# An antibody Fv against a Trichoderma CFEM domain

The target is a CFEM domain-containing protein from Trichoderma.

Target sequence: MKSFVSTLYITLLTTSVLTVTALDAQTCFEVCSKPAIEEQCPSAAVECTCKNEEFISLLYMCIQRTCQESLNEAEAIHTNMCE

Starting Fv, numbered sequentially along each chain: VH: DVQLQESGPSLVKPSQTLSLTCSVTGDLGRLNYWSWIRKFPGNRLEYMGYVDDDGYTLYNPSLKSRISITRDTSKNQYYLDLNSVTTEDTATYYCANYNRFYWGQGTLVTVSA VL: DIVLTQSPATLSVTPGNSVSLSCRASQSVKRFLHWYQQKSHESPRLLIKFATKLESGIPSRFSGSGSGTDFTLSINSVETEDFGMYFCQQNKLMPSTFGGGTKLEIK

Here is the predicted structure of the unmutated complex.
């Protein structure tokens, strides 16, 4: 019991740290979209965030840097918003 | 007006470390990806990697054990270190801002005994 | 890595005629495909960014088209200063990659 709980705690802590940065695609998208909005789409209008290639490039580069394990999921969040 | 300028040695011996500096002038704002790109004899271009404004790096996997890209924000400079060079590393080296499409003039580095 | 294949390797043209250069990606790069001109002993000169956007200061005889995997650079009424090498670059997925180039030469 103690050994199982200790193993689970360590696994959960390491997984949670990696999961918060790697598995939470929505958080990654939001963290990366904020500075890209401020730089290229200050109104945050969907017309800009969906069509401005400078914004999209900055967003995707941040996602690739920050969210390597959830890259496709975080990019899909953007694509689905612009359907 | 934005300018990127490479500086460093033009001749490096095999097994040594190739070290280059990129000096940046002008105002590029935030969210920059400070890159190195090289052009081999025969016109093949290779993207080497970047360091960004937060100090995060991403390297071409073909170079990752040999390459280091670092930045000194107080000098508005960033650097390339390529370890253990061979004659196959002979190329023209460019510093570039990856996301804003600015390129330096390039510097030829020859690796020769 | 995303492979960019440019064709033809060499294109001979008489000034005044129009040409098209091809770049094909091994997988979709969406619109993150850029075109450069490079003359001997010079750095690459950006012509077209994001597949279709003409860079400021580039003559309007240059245009780009395509998305996904198939891209074209078109030059209407080629001028003598247009001869040189042309490269495509993708920056959709790291590492960024370049095509092998098309040499545009006088016929």
């Amino acid at each position: 019991m103690k050994s199982f709980v200790s193993t689970l705690y360590i696994t959960l802590l390491t997984t949670s740290v990696l999961t918060v940065t790697a598995l939470d695609a929505q958080t990654c998208f939001e963290v990366c979209s904020k500075p890209a909005i401020e730089e290229q789409c200050p109104s945050a209008a969907v017309e800009c965030t969906c069509k401005n290639e400078e914004f999209i490039s900055l967003l995707y580069m941040c996602i690739q840097r920050t969210c390597q394990e959830s890259l496709n999921e975080a990019e899909a969040i953007h694509t689905n918003m612009c359907e | 007006d934005v300018q990127l300028q490479e500086s460093g040695p033009s001749l490096v011996k095999p097994s040594q470390t190739l070290s280059l500096t990129c000096s940046v002038t002008g105002d590029l704002g935030r969210l920059n990806y400070w890159s190195w790109i090289r052009k081999f004899p025969g016109n093949r271009l290779e993207y080497m990697g970047y360091v960004d404004d937060d100090g995060y790096t991403l390297y071409n996997p073909s170079l990752k054990s040999r390459i280091s890209i670092t930045r000194d924000t107080s000098k508005n400079q960033y650097y390339l270190d390529l370890n253990s060079v061979t004659t196959e590393d002979t190329a023209t080296y460019y510093c570039a801002n990856y996301n804003r499409f600015y390129w330096g003039q390039g510097t030829l580095v020859t690796v020769s005994a | 890595d995303i492979v960019l294949t440019q064709s033809p390797a060499t294109l001979s043209v008489t000034p005044g005629n129009s040409v098209s250069l091809s770049c094909r990606a091994s997988q979709s790069v969406k619109r993150f495909l850029h075109w450069y001109q490079q003359k001997s002993h010079e750095s690459p000169r950006l012509l077209i960014k994001f597949a279709t956007k003409l860079e400021s200061g580039i003559p309007s005889r240059f245009s780009g088209s395509g998305s996904g995997t198939d891209f074209t650079l078109s030059i209407n009424s080629v001028e003598t200063e247009d001869f040189g090498m042309y490269f495509c670059q993708q920056n959709k997925l790291m590492p960024s990659t370049f095509g092998g180039g098309t040499k545009l030469e006088i016929k």

Every structure and binding outcome you will meet here is a computed prediction, and none has been measured.

## CDR-H2 and the target's R65

We begin with VH L58F, which is superior to the starting design by the score. The leucine, in CDR-H2, only grazes target Q68, and the phenylalanine has no lasting contact with the target, so the contacts do not explain the gain. This variant becomes the incumbent, the best design so far and the one we mutate next.

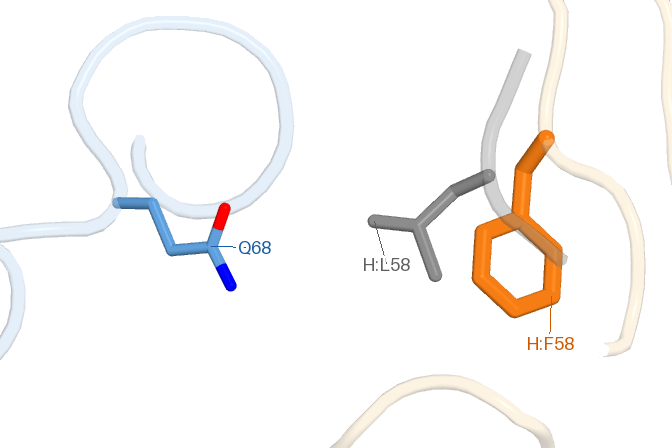
VH L58F beside target Q68, with the old side chain in gray, the new one in orange and target residues in blue. Here and below, any dashes link polar atoms that lie close in one sampled model; only those that persist from model to model count as bonds in the text.

In the same loop, VH Y56W comes out about level with the incumbent. Tyrosine and tryptophan both lie against target R65. An aromatic face is a good partner for arginine's flat, charged end, and a larger ring apparently adds little. We keep the tyrosine.

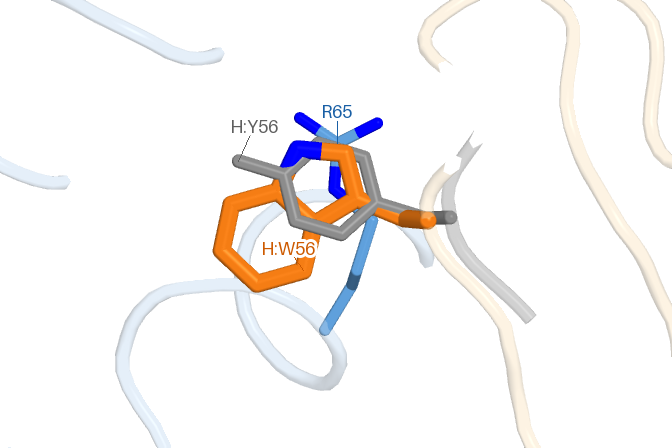
VH Y56W with target R65.

## VL and CDR-H3 along the target's helices

Next comes VL R31G + VL F50L, and by the score it is far inferior. In the incumbent, VL R31 of CDR-L1 forms a salt bridge with target E53, while VL F50 of CDR-L2 covers target E53, E54 and S57. The variant cannot be placed on the target with any confidence. Removing a charge and a ring from one patch may leave too little to hold it, but we cannot divide the blame. Both mutations are dropped.

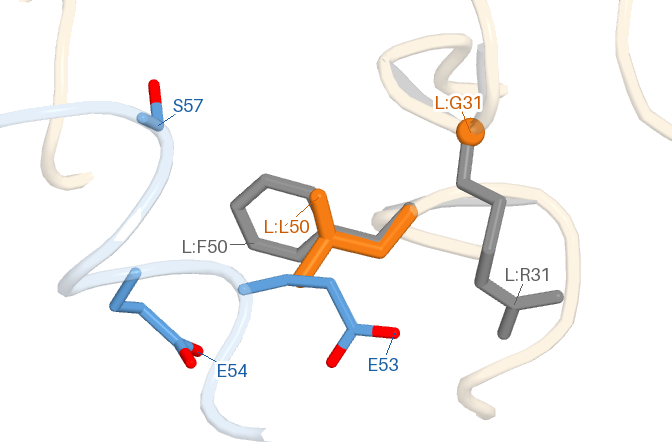
VL R31G + VL F50L laid onto the earlier design's pose, with target E53, E54 and S57.

VH R100V, in CDR-H3, leaves the score essentially unchanged. The arginine pairs with target E39, and the valine makes no sustained contact. So a salt bridge can vanish at little predicted cost, perhaps because water solvates these charges nearly as well as they satisfy each other. The incumbent stands.

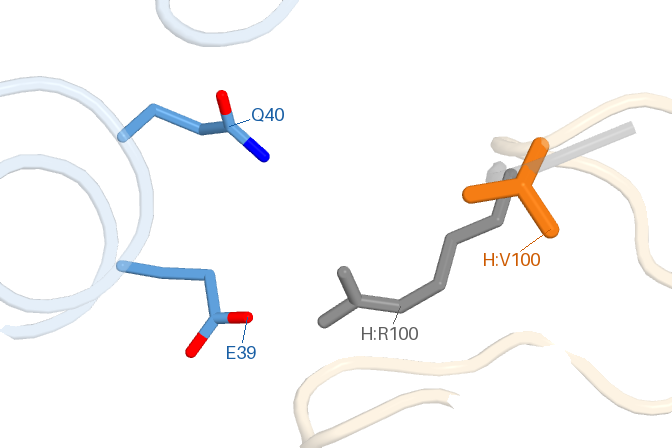
VH R100V with target E39 and Q40.

Now take VL R31Y, which proves far inferior by the score. The salt bridge to target E53 gives way to a ring resting on target I56, and over on the other chain VH D54 loses its bridge to target R65. That distant loss suggests that, in this background, the change disturbs how the whole Fv sits. The arginine stays.

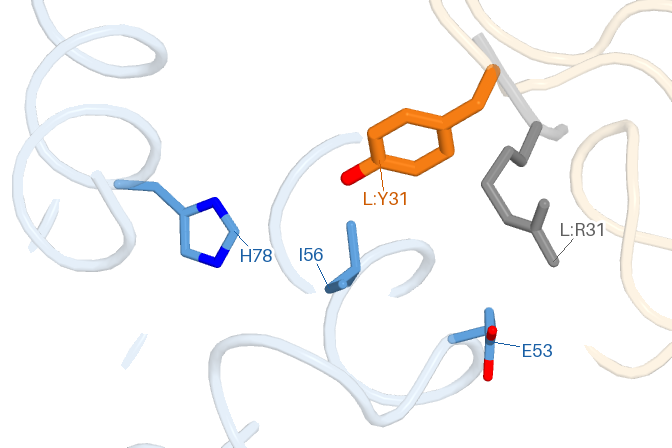
VL R31Y with target E53, I56 and H78.

With VL F32L we get roughly a tie. The CDR-L1 phenylalanine spans target I56, S57 and Y60, whereas the smaller leucine holds only S57. Meanwhile VL K30 and VL K92 settle against target Y60 and VH Y50 reaches target M61, although VL K30 gives up a salt bridge to target E75. The new packing plausibly offsets the losses, and we stay with phenylalanine.

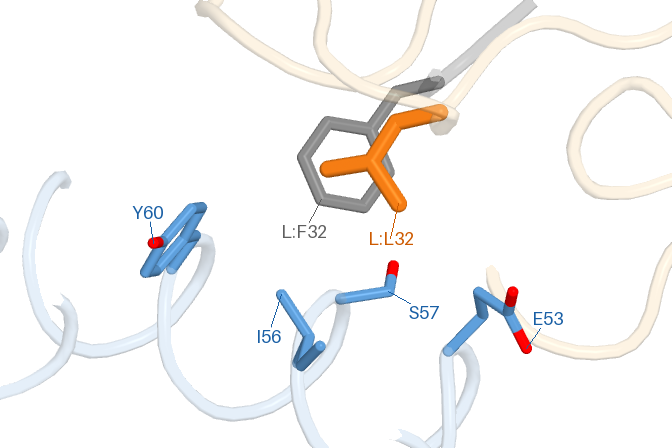
VL F32L with target E53, I56, S57 and Y60.

The score rates VL N91T, in CDR-L3, superior, and it joins the incumbent. The asparagine just brushes target S57, and the threonine has no persistent contact. Elsewhere, VH Y50 gains packing on target M61 and VL K30 loses its bridge to target E75. The same exchange appears in the previous step without a net gain, so it is at best a partial explanation. Threonine may also help shape the loop.

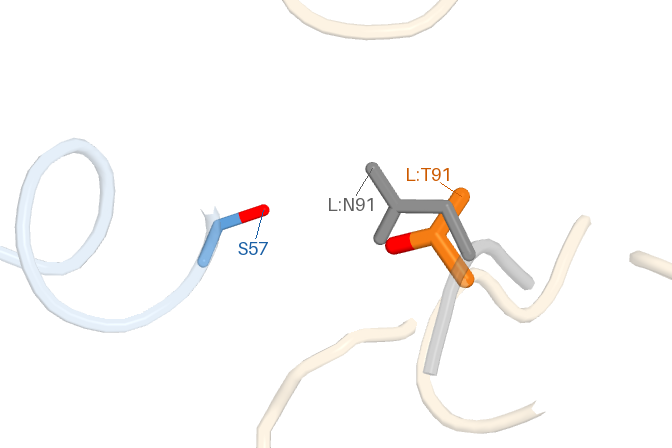
VL N91T with target S57.

## Around the target's M61 and R65

Moving to CDR-H1, we find VH Y33F inferior by the score. Either ring sits on target M61, and the variant even adds a hydrogen bond involving backbone between VH R30 and target E39. The only chemical difference is the hydroxyl, so we infer that it matters, though the contacts show no partner for it. Tyrosine is retained.

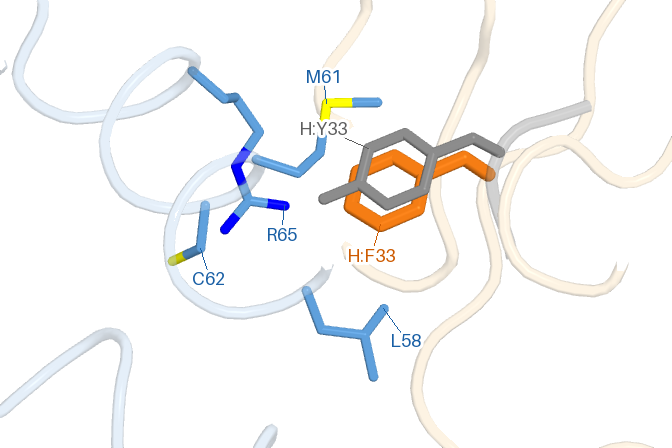
VH Y33F with target L58, M61, C62 and R65.

VH Y33L + VL K49R is far inferior by the score. Locally, little seems to change: the leucine still meets target M61, and the arginine, a framework residue, preserves the lysine's salt bridge to target E54. But VH Y50 comes off target M61, and the bridge from VH D54 to target R65 breaks. Those losses lie near VH position 33, which makes the leucine a suspect, but the arginine is never tested alone. We keep neither.

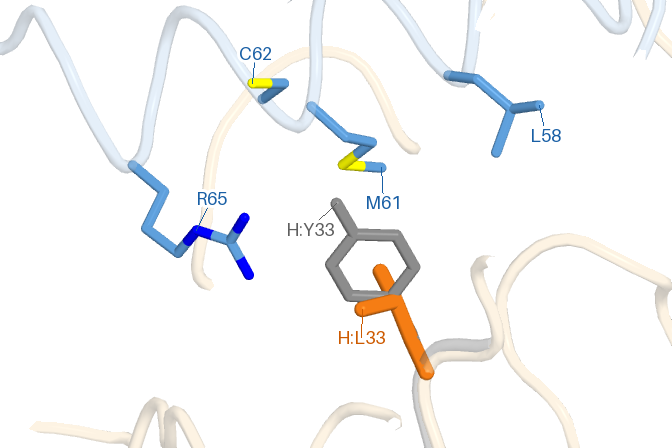
VH Y33L with target L58, M61, C62 and R65.

Back in CDR-H2, VH Y56F scores on a par with the incumbent and is set aside. Phenylalanine lies against target R65 just as tyrosine does. Notice the contrast with VH Y33: here the hydroxyl looks dispensable, and all three aromatic rings serve about equally.

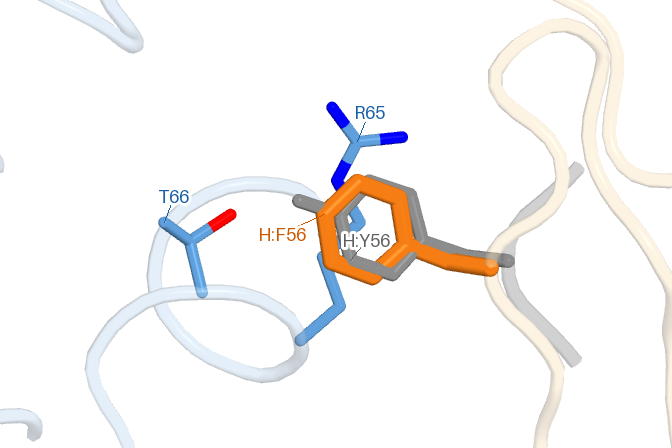
VH Y56F with target R65 and T66.

The following step, VH Y50F + VL L93K, gives a design inferior by the score. VH Y50, in CDR-H2, packs against target M61, but the phenylalanine merely skims target R65. In CDR-L3, the leucine lightly touches target Q64 and L71, and the lysine only Q64. VL R31 gains some packing on target E53, evidently not enough. Either mutation could be responsible, since each gives up a hydrophobic contact, and both are discarded.

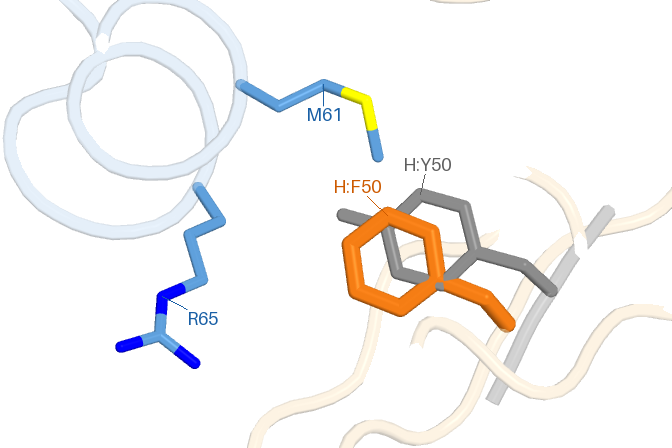
VH Y50F with target M61 and R65.

## CDR-H1, CDR-L2 and the surrounding loops

For VH L31I + VL F50Y, the result is superior by the score, and both pass into the incumbent. In CDR-H1, isoleucine covers the same target residues as leucine: P35, E39 and L58. In CDR-L2, tyrosine stays on target E53 and E54 but no longer packs on S57. The branched isoleucine might fit more snugly, or the hydroxyl might suit the acidic surroundings. The contacts do not settle it, so the credit belongs to the pair.

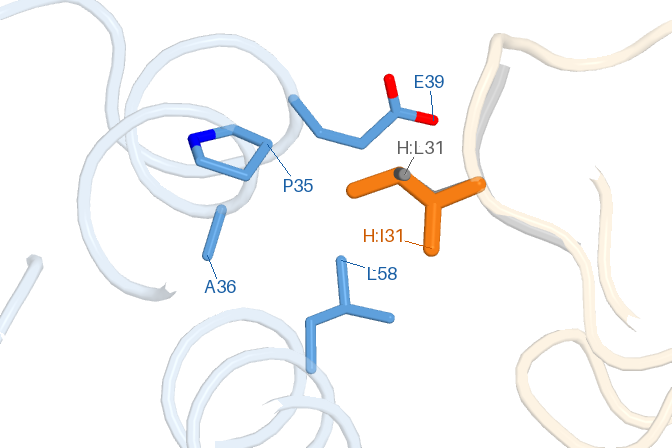
VH L31I with target P35, A36, E39 and L58.

VH L28T makes no appreciable difference to the score. Neither residue at this CDR-H1 position stays in touch with the target, which probably explains why a hydrophobic side chain can be swapped for a small polar one. The leucine remains.

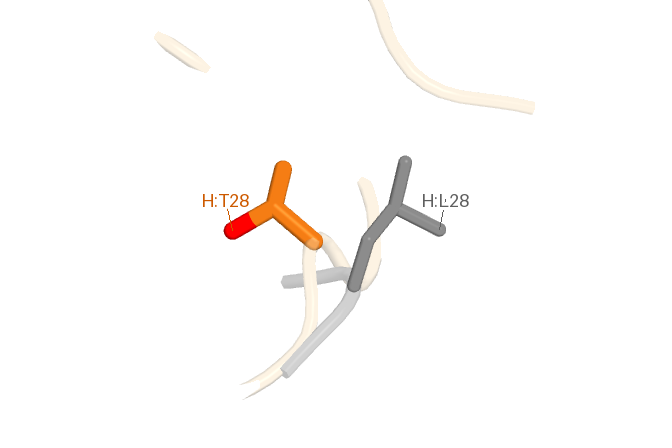
VH L28T, with no target residue near enough to be drawn.

We then return to VL R31Y, and this time it about matches the incumbent. The salt bridge again disappears, but the ring now rests on target E53 itself. VL K92 loses its packing on target Y60, while the bridge from VH D54 to target R65 survives. Since the earlier attempt we have added VL N91T, VH L31I and VL F50Y, and any of them may cushion the change. A mutation's predicted cost thus depends on its background. We keep the arginine.

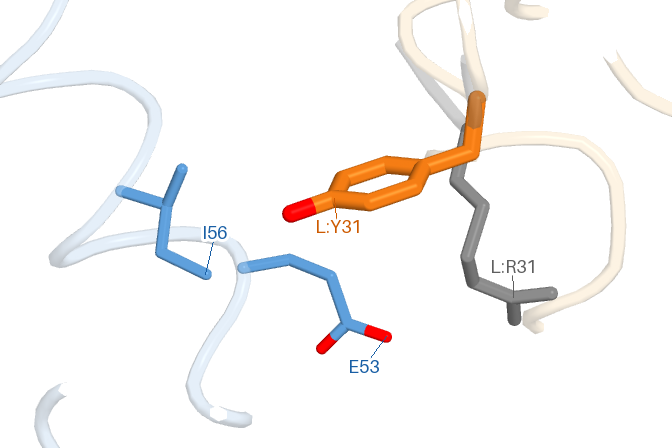
VL R31Y with target E53 and I56.

By the score, VH G29N + VL L93Q is inferior. The CDR-H1 glycine grazes target E39 and the asparagine has no regular contact, while the glutamine keeps a light touch on target Q64 but none on L71. VH R100 also loses its bridge to target E39, and VL K92 its packing on target Y60. Earlier steps tolerate each of those two losses separately. The loop may need glycine's flexibility, or VL position 93 may prefer a hydrophobic residue, but neither idea is tested alone. The incumbent holds.

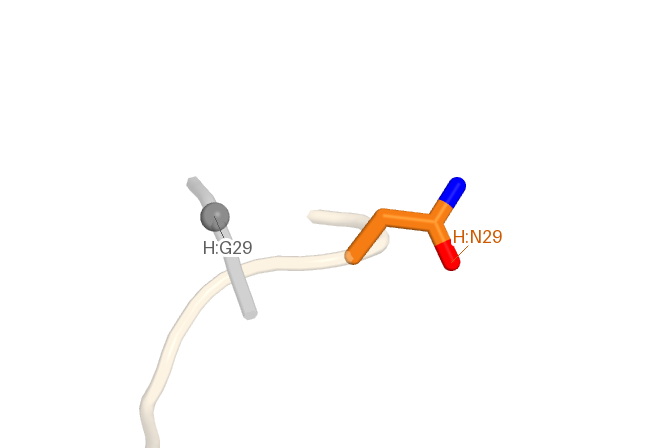
VH G29N, with the old binder laid onto the new pose and no target residue near enough to be drawn.

VH D52E + VL Y50E turns out far inferior by the score. The longer acid in CDR-H2 keeps the salt bridge to target R65 and adds packing against it. In CDR-L2, the glutamate touches target E53 but not E54. VL K49 also loses its bridge to target E54, VL F32 its contact with target S57, and VL K92 its contact with target Y60. A negative charge placed beside two glutamates is the likelier cause, as the losses cluster in VL, though VH D52E may contribute. Neither is carried forward.

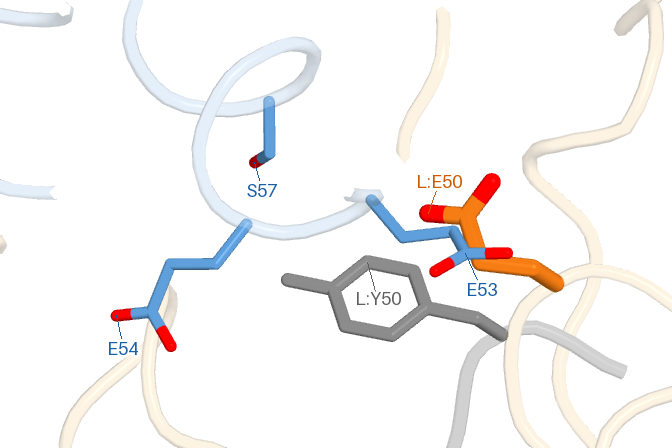
VL Y50E with target E53, E54 and S57.

VH Y33M is inferior by the score, so the tyrosine stays. Methionine still packs against target M61, and VL L93 gains packing on target Q64, but the bridge from VH D54 to target R65 is lost, as it is in the leucine variant. Every replacement tried here reaches M61, so that contact alone seems insufficient. The ring may help organize the neighbouring CDR-H2 residues, with the hydroxyl adding something of its own.

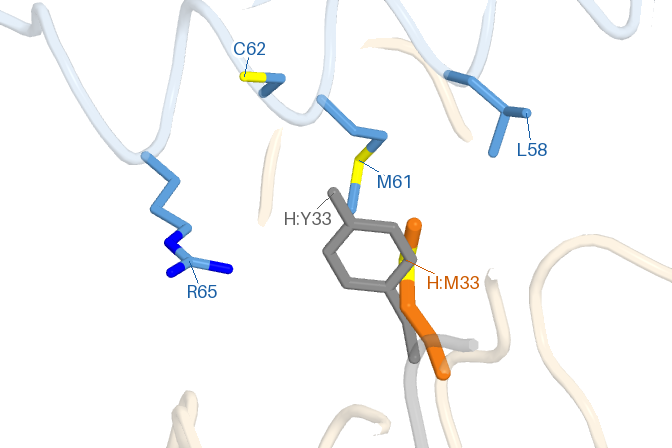
VH Y33M with target L58, M61, C62 and R65.

## The whole interface

The best design carries VH L31I + VH L58F + VL F50Y + VL N91T. By the score it is far superior to the start, and its interface is predicted with confidence.

Its sequence is: VH: DVQLQESGPSLVKPSQTLSLTCSVTGDLGRINYWSWIRKFPGNRLEYMGYVDDDGYTFYNPSLKSRISITRDTSKNQYYLDLNSVTTEDTATYYCANYNRFYWGQGTLVTVSA VL: DIVLTQSPATLSVTPGNSVSLSCRASQSVKRFLHWYQQKSHESPRLLIKYATKLESGIPSRFSGSGSGTDFTLSINSVETEDFGMYFCQQTKLMPSTFGGGTKLEIK

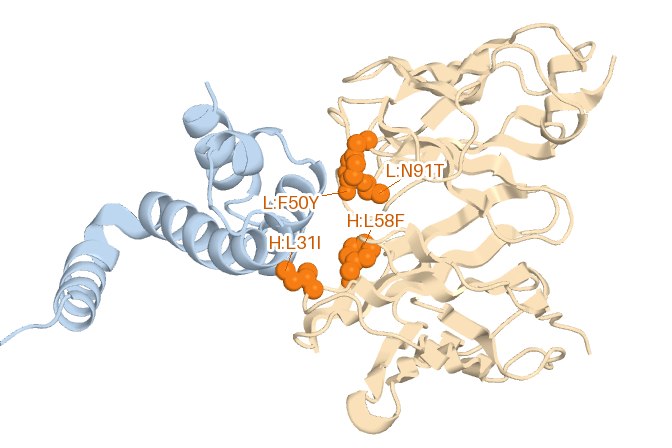
The final complex, with the target in pale blue, the binder in pale orange and the side chains that differ from the start as orange spheres.

So what does this target want? The predictions favor aromatic packing on its helical surface, flanked by complementary charges. Target M61 is covered by VH Y33, VH Y50, VH Y98 and VL M94, and tyrosine is preferred over every alternative tried at VH position 33. Target R65 takes the acids VH D52 and VH D54, plus an aromatic ring at VH position 56. Every variant that loses the VH D54 bridge is inferior.

At target E53 and E54, the favored arrangement is a ring at VL position 50 amid the positive charges of VL R31, VL K49 and VL K53. Branched hydrophobic VH I31 covers target P35, E39 and L58. VL F32 and VL K92 lie on target Y60, with the lysine also bridging to target E75. The predictions also favor phenylalanine at VH position 58 and threonine at VL position 91, although neither holds a steady contact, while VH L28 and VH R100 look replaceable.

They argue against replacing VH Y33 and against stripping the charge and the ring from the E53 patch together. More tentatively, because the evidence comes from paired mutations, they disfavor an acid at VL position 50 and a polar residue in place of VL L93.